# Design review: a minibinder against RNA polymerase subunit Rpo4

The binder covered a broad surface of DNA-directed RNA polymerase subunit Rpo4: a short exposed strand near the N-terminus and the neighboring helices, where aliphatic and aromatic side chains lay among charged ones. The binder was an 86-residue minibinder built from strands, helices and long loops. All structures and binding outcomes described here were computed, and none came from an assay.

Target sequence: MMDLAERGPQNRRALTLAEVKALVFDRWSSSVESLTLDQRRLLIYLSKFTKVSDPKRAREAVEELMNRFKLKEEHAVMIVNILPEDEEELRAYLFKDYPLLSQQDYKEMLNLLKSLRE

Starting binder sequence: QDDEFTAHRIPLDPDGDWYLLIIIYGGLVFIYLVDKDDDDPQDIADEVKEFAEKHKDPAPKYKEALERLKDLSDDSNKRFLIDRVQ

Structure prediction before any mutation:
């Protein structure tokens, strides 16, 4: 059972790729012959580019990024989806909106993101 | 003005109340789970556009992933979002 945004899209609008993959792979795999072109392309994209395998851990990381570093949900989801490997990359995504984040904040975020790799 | 903005609606279930809204702008990808009856996709699109305009040039290592997702964003889907929000 998926417990992500099933209860409140108003509170959980943005999904990580791991969550999307979990939602659609179960629902769409049993009807592969009837999938639309967009559905098939999305399944292929998710199978190749989803970096976090556990959707629950991906959502927990989003929530931790939001709670500890005050990121908006969309920024936290983007970061988990991209899963930056170094501080320079992470800073490039966040600096314009979060100029007060310290170098220590970026190191802690990066450690959290590295823990999500399978 | 920006022809890089595309959005796709993909029903989660054929007869369900939920769809996935996939927004691609400036090399960034955003996916939302949206209730057909409760949410205004324009509000979501406005927030994403504002965010994406600040981050148009993604890091080089995401170019391959972006190329695969752009297969979802043909010209007809781009016009879909523009028509609905104007």

Each variant was made from, and compared with, the parent sequence, meaning the best design up to that point. All substitutions were in the binder.

## Glu47 to Ala, Pro58 to His and Leu72 to Gln

With Glu47 to Ala, Pro58 to His and Leu72 to Gln, the binder was predicted to hold the target about as firmly. Ala47, in the first helix, removed a negative charge close to target Glu74. In the loops, His58 reached target Phe95 and hydrogen-bonded to Lys96, while Gln72 gave up the leucine's packing against target Asp38 and Arg41. The pose shifted, and gains may have offset losses. The starting design remained the parent sequence.

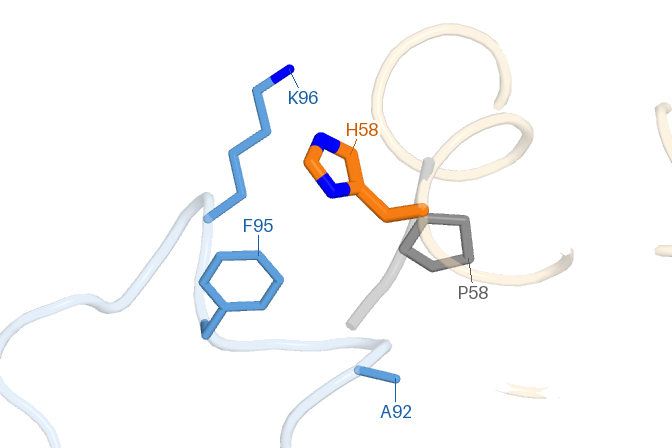
Pro58 to His near target Ala92, Phe95 and Lys96, with the old binder overlaid on the new pose, the old side chain gray, the new one orange and target residues blue. The close-ups each come from a single predicted structure, whose polar contacts are dashed; some don't hold up in repeat predictions, and the text doesn't count them.

## Phe30 to Lys

In the presence of Phe30 to Lys, modelled binding appeared essentially unaffected. Either side chain at this third-strand position only grazed target Glu74, so the lysine formed no salt bridge despite its complementary charge. It was not retained.

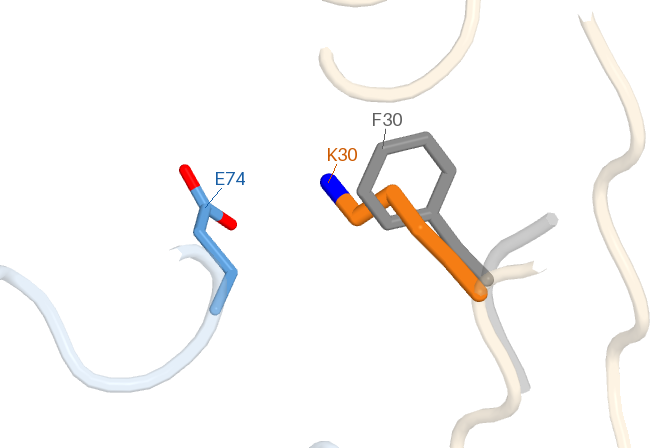
Phe30 to Lys beside target Glu74.

## His55 to Arg

Swapping His55 to Arg left the design a stronger predicted binder. In the first helix, the histidine had hydrogen-bonded to target Asp97 and the backbone of Tyr93, whereas the arginine kept only the packing against Tyr93.

The benefit may have come from the accompanying shift in pose, which brought binder Phe30 against target Met78 and binder Phe51 against target Asp97. Binder Asp35 also paired its backbone with target Asn11, but that had happened in the earlier variants without benefit. Arg55 entered the parent sequence.

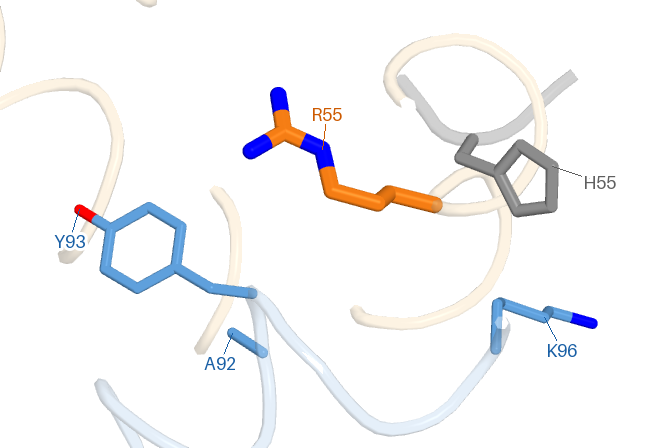
His55 to Arg near target Ala92, Tyr93 and Lys96, with the old binder overlaid on the new pose.

## Leu20 to Met

Leu20 to Met seemed to diminish predicted affinity sharply. From the second strand, the leucine had lightly brushed a hydrophobic target patch of Leu15, Val20, Val24, Trp28 and Leu42. Methionine pressed more closely on Val24, Trp28 and Leu42 in that patch, so lost contact did not explain the result. The longer, more flexible chain may have fitted the space poorly. Leu20 stayed.

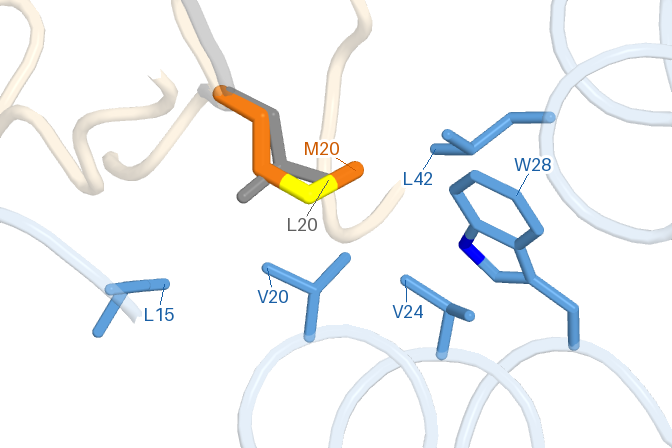
Leu20 to Met among target Leu15, Val20, Val24, Trp28 and Leu42.

## Asp39 to Lys, Phe51 to Ile and Pro58 to Val

For the variant carrying Asp39 to Lys, Phe51 to Ile and Pro58 to Val, computed engagement with the target intensified. Ile51, in the first helix, still rested on target His75 but no longer reached Met78 or Asp97. In the loops, Val58 added a nonpolar contact with target Ala92, and Lys39 lost the aspartate's faint contact with target Arg12.

As the pose moved, binder Arg55 settled against target Met78 and binder His8 hydrogen-bonded to target Asp38. No substitution could be credited alone, and all three were carried forward.

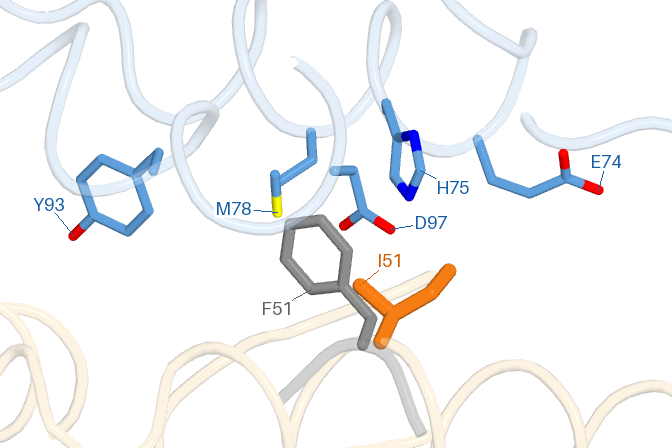
Phe51 to Ile with target Glu74, His75, Met78, Tyr93 and Asp97.

## Phe30 to Ser, Asp43 to Glu and Asn77 to Gly

For Phe30 to Ser, Asp43 to Glu and Asn77 to Gly, the predicted binding verdict was unfavorable. The small, polar Ser30 lost the ring's contact with target Met78. Glu43, in the first helix, kept the charge but not the salt bridge to target Arg12, and Gly77, in the second, lost a slight contact with target Arg41.

The pose shifted, also breaking the backbone hydrogen bond from binder Asp40 to target Arg12. Any of these losses, or glycine's tendency to loosen a helix, could have contributed. The parent sequence stood.

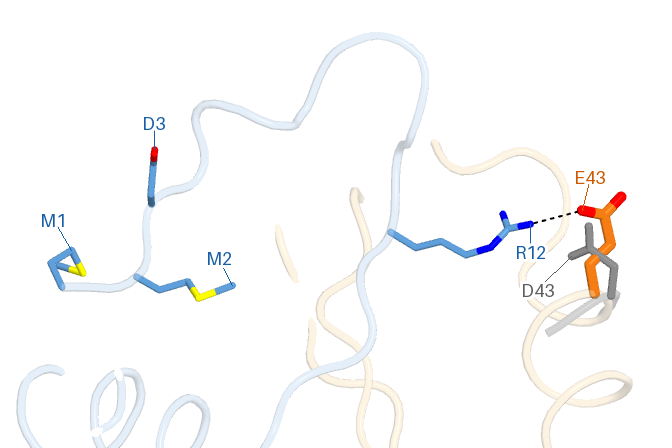
Asp43 to Glu near target Met1, Met2, Asp3 and Arg12.

## Leu69 to Phe

With Leu69 to Phe, the modelled binder held the target about as firmly. This loop residue stayed against target Tyr45 and added packing and a backbone hydrogen bond with target Arg41. The extra contact brought no evident advantage, suggesting that leucine was already large enough, and Leu69 was kept.

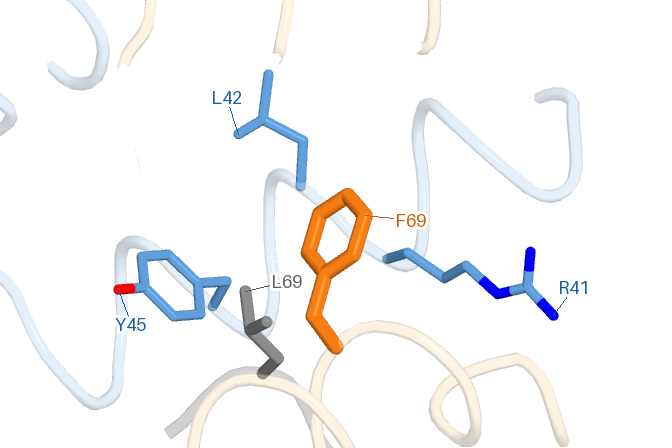
Leu69 to Phe near target Arg41, Leu42 and Tyr45, with the old binder overlaid on the new pose.

## His8 to Ile

In the presence of His8 to Ile, predicted binding appeared largely unaffected. The isoleucine, in the first strand, still lay against target Asp38 but could not hydrogen-bond to it as histidine had. That bond therefore seemed to contribute little. The parent sequence was unchanged.

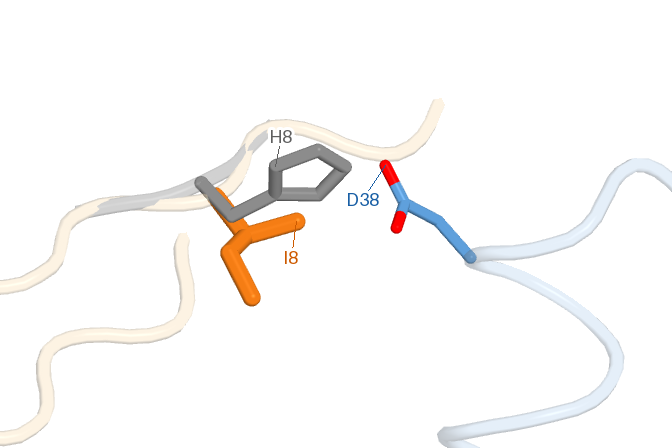
His8 to Ile beside target Asp38.

## Glu47 to Gln

Swapping Glu47 to Gln left an about equally good predicted binder. The neutral amide replaced a like-charge approach to target Glu74 with a hydrogen bond and packing, while binder His8 lost its hydrogen bond to target Asp38. As in the variant containing Ala47, removing the charge gave no net benefit, so the repulsion was probably mild. Glu47 remained.

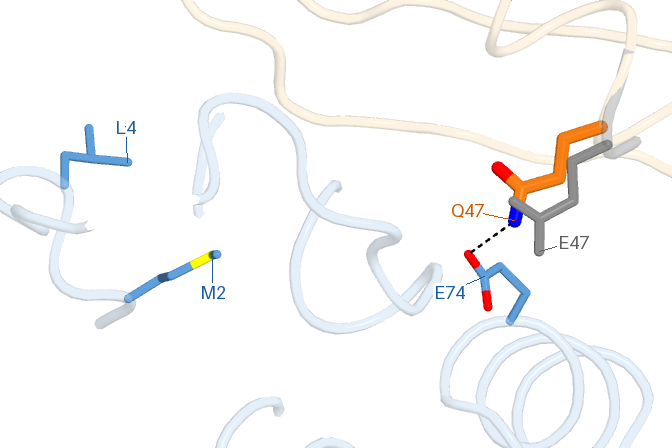
Glu47 to Gln with target Met2, Leu4 and Glu74.

## Tyr32 to His, Asp38 to Leu and Ile51 to Ala

Together, Tyr32 to His, Asp38 to Leu and Ile51 to Ala seemed to diminish computed affinity. His32, in the third strand, stayed on target Arg13 and Ala14 but lost Glu74. The loop residue Leu38 could not keep the aspartate's salt bridge to target Arg12 and only skimmed Asn11, while the short Ala51 scarcely reached target His75.

In the shifted pose, binder Asp40 and Asp43 also lost their bonds to target Arg12. A new salt bridge from binder Glu47 to that arginine apparently did not compensate, and the variant was dropped.

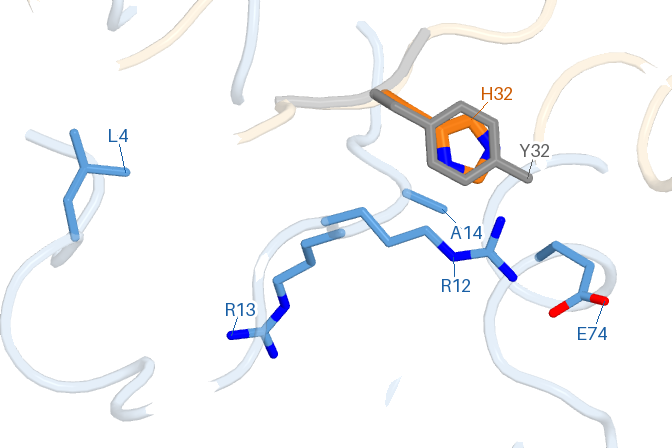
Tyr32 to His near target Leu4, Arg12, Arg13, Ala14 and Glu74.

## Asp40 to Lys

The Asp40 to Lys variant's predicted engagement with the target remained roughly steady. This loop position bonded to target Arg12 through a backbone hydrogen bond, which plausibly explained why the contact survived a charge reversal. Binder Asp43 lost its salt bridge to target Arg12, while binder Glu47 gained one to target Lys72. The substitution was not adopted.

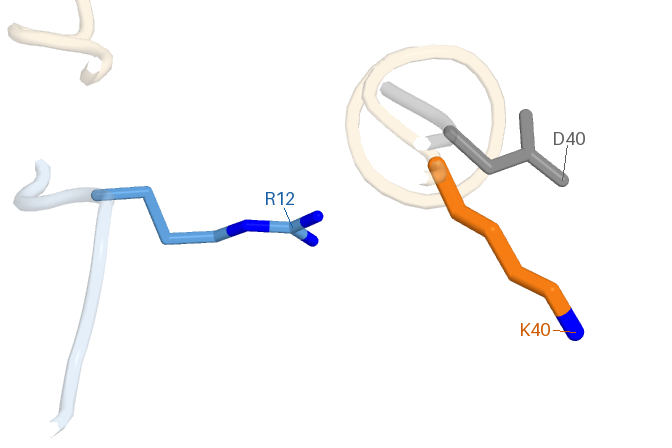
Asp40 to Lys beside target Arg12.

## Asp43 to Arg

For Asp43 to Arg, the computed binding verdict was unfavorable. The salt bridge to target Arg12 gave way to a glancing contact between positive side chains. The preceding variant had lost the same bridge at no net cost, so the like charge, or the lack of a compensating bridge, may have mattered here. Asp43 was retained.

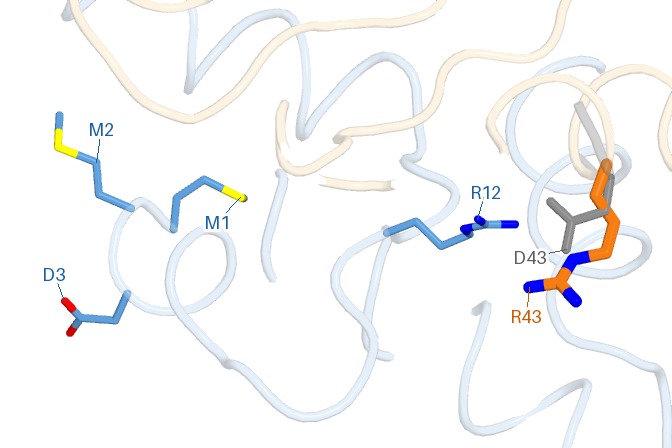
Asp43 to Arg near target Met1, Met2, Asp3 and Arg12.

## Val29 to Tyr, Lys70 to Val and Arg79 to Glu

With Val29 to Tyr, Lys70 to Val and Arg79 to Glu, the binder was predicted to hold the target less firmly. Tyr29, in the third strand, kept the valine's contact with target Tyr45, added a hydrogen bond to it and reached target Leu17. Binder positions 70 and 79 had no stable target contact before or after.

The pose changed, and binder Arg55 came away from target Tyr93. The bulky tyrosine might have displaced the binder, although effects of the other substitutions on the fold could not be excluded. None was kept.

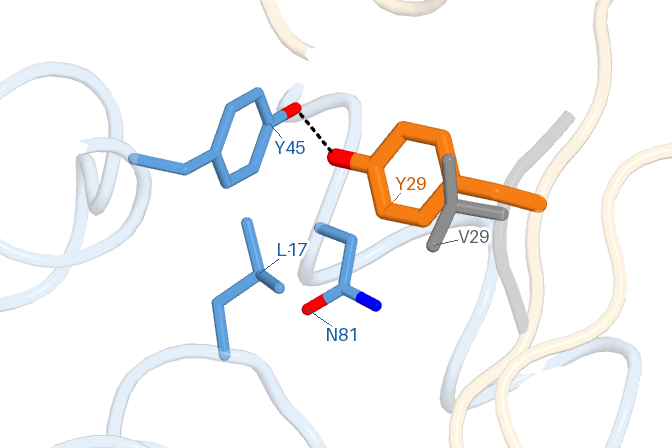
Val29 to Tyr with target Leu17, Tyr45 and Asn81.

## Lys61 to Arg, Ser76 to Asp and Phe80 to Lys

In the presence of Lys61 to Arg, Ser76 to Asp and Phe80 to Lys, modelled binding appeared about the same. Arg61 preserved the loop's salt bridge to target Glu89 despite a shift in pose. In the second helix, Asp76 and Lys80 lost contact with target Arg41, suggesting that this helix contributed little there. The parent sequence stayed as it was.

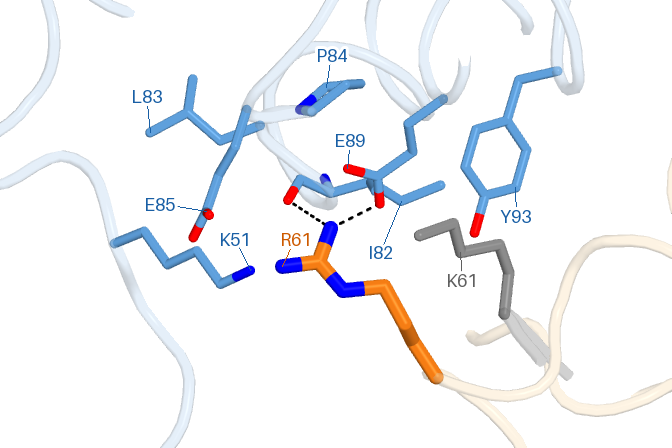
Lys61 to Arg near target residues including Glu85, Glu89 and Tyr93.

## Ser76 to Glu

Swapping Ser76 to Glu left the design a comparable predicted binder. The serine had only brushed target Arg41, and the glutamate found no lasting partner, much like the aspartate before it. Ser76 was kept.

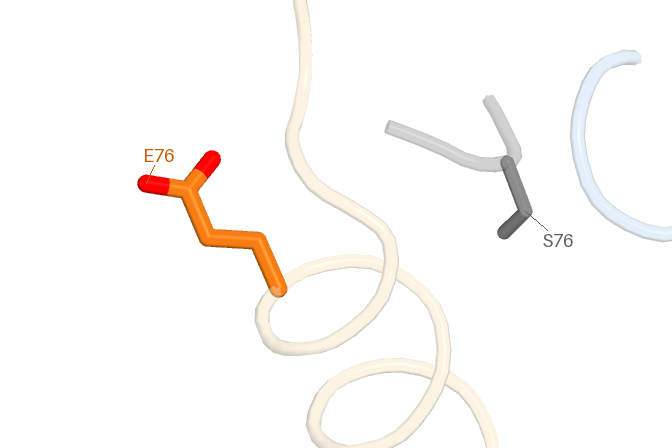
Ser76 to Glu, with the old binder overlaid on the new pose and no target residue close enough to draw.

## Leu12 to Gln, Ile22 to Ala and Tyr32 to Phe

Leu12 to Gln, Ile22 to Ala and Tyr32 to Phe together seemed to diminish predicted affinity greatly. Gln12 kept the loop's backbone hydrogen bond to target Trp28 but leaned on Leu23 instead of Arg27. Ala22, in the second strand, no longer reached target Leu42, whereas Phe32 preserved the tyrosine's contacts. Binder Asp35 also lost its backbone pairing with target Asn11.

Thinner hydrophobic cover at binder positions 12 and 22 was a plausible cause, though neither was tested alone. The variant was discarded.

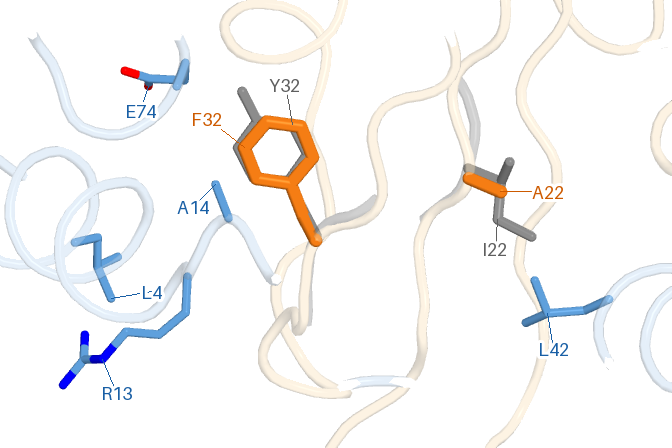
Tyr32 to Phe and Ile22 to Ala with target Leu4, Arg13, Ala14, Leu42 and Glu74.

## Asp57 to His, Ala65 to Pro and Arg68 to Glu

For the variant with Asp57 to His, Ala65 to Pro and Arg68 to Glu, predicted engagement with the target intensified. None of these loop positions had made stable contact in the parent sequence. His57 now lay against target Phe95 and Lys96 and hydrogen-bonded to the backbone of Ala92. Pro65 met target Phe49, and Glu68 ran along target Ile44 and Tyr45 to form a salt bridge with Lys48.

Binder Tyr62 also gained contacts with target Glu89 and Tyr93, although binder Lys61 lost its salt bridge to that glutamate. Recruiting idle loop positions probably helped, and proline may have stiffened the loop, but the individual shares were unresolved. All three substitutions entered the parent sequence.

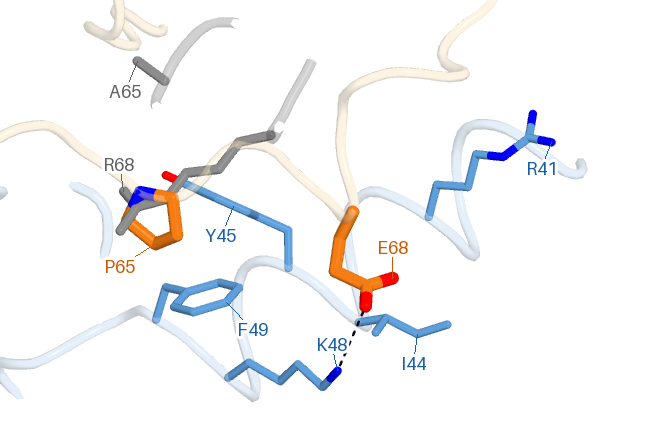
Arg68 to Glu and Ala65 to Pro near target Arg41, Ile44, Tyr45, Lys48 and Phe49, with the old binder overlaid on the new pose.

## Trp18 to Glu, Glu64 to Gly and Ser73 to Val

For Trp18 to Glu, Glu64 to Gly and Ser73 to Val, the predicted binding verdict was unfavorable. Glu18, in the second strand, traded packing against target Arg7 for a salt bridge with Arg27. In the loop, Gly64 lost contact with target Ile82, and Val73 lost the serine's hydrogen bonding to target Asp38. The new bridge apparently did not cover these losses, and the parent sequence was retained.

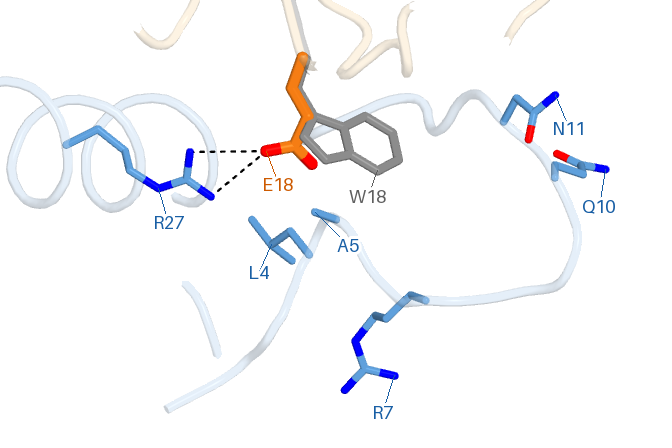
Trp18 to Glu near target residues including Arg7, Asn11 and Arg27.

## The resulting design

The best design overall carried Asp39 to Lys, Phe51 to Ile, His55 to Arg, Asp57 to His, Pro58 to Val, Ala65 to Pro and Arg68 to Glu. It was predicted to bind far better than the starting design, and its interface was modelled with confidence. In this complex, binder Arg55 also formed a salt bridge with target Asp97 and a hydrogen bond to the backbone of target Tyr93.

Final binder sequence: QDDEFTAHRIPLDPDGDWYLLIIIYGGLVFIYLVDKDDKDPQDIADEVKEIAEKRKHVAPKYKEPLEELKDLSDDSNKRFLIDRVQ

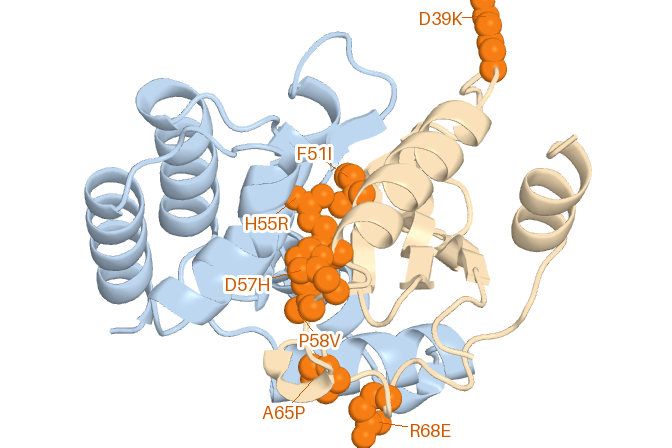
The whole final complex, with the target pale blue, the binder pale orange and the side chains that differ from the start as orange spheres.

## What Rpo4 wanted from a binder

The predictions favored a binder strand paired with the target's exposed strand, with binder Ile31, Leu33 and Asp35 bonding backbone to backbone with target Leu15, Arg13 and Asn11. Beside it, they favored branched hydrophobic residues at binder positions 10, 12, 20 and 22, over the patch around target Leu23, Trp28 and Leu42. The largest predicted losses came with methionine at position 20 and with the variant that included Gln12 and Ala22. Target Arg12 suited aspartates at binder positions 38 and 43, and arginine at 43 was disfavored.

Across the target's helices, the predictions favored binder Arg55 against target Tyr93, the only gain isolated to one substitution. In combination, they favored nonpolar Ile51, Val58 and Pro65 against target His75, Ala92 and Phe49, respectively, along with His57 near target Phe95 and an acidic Glu68 facing target Lys48. They disfavored combinations that trimmed contacting side chains to alanine, serine or glycine. Extra bulk at positions already in contact was no dependable remedy, and neither neutralizing binder Glu47 nor placing an acid at binder position 76 improved predicted binding.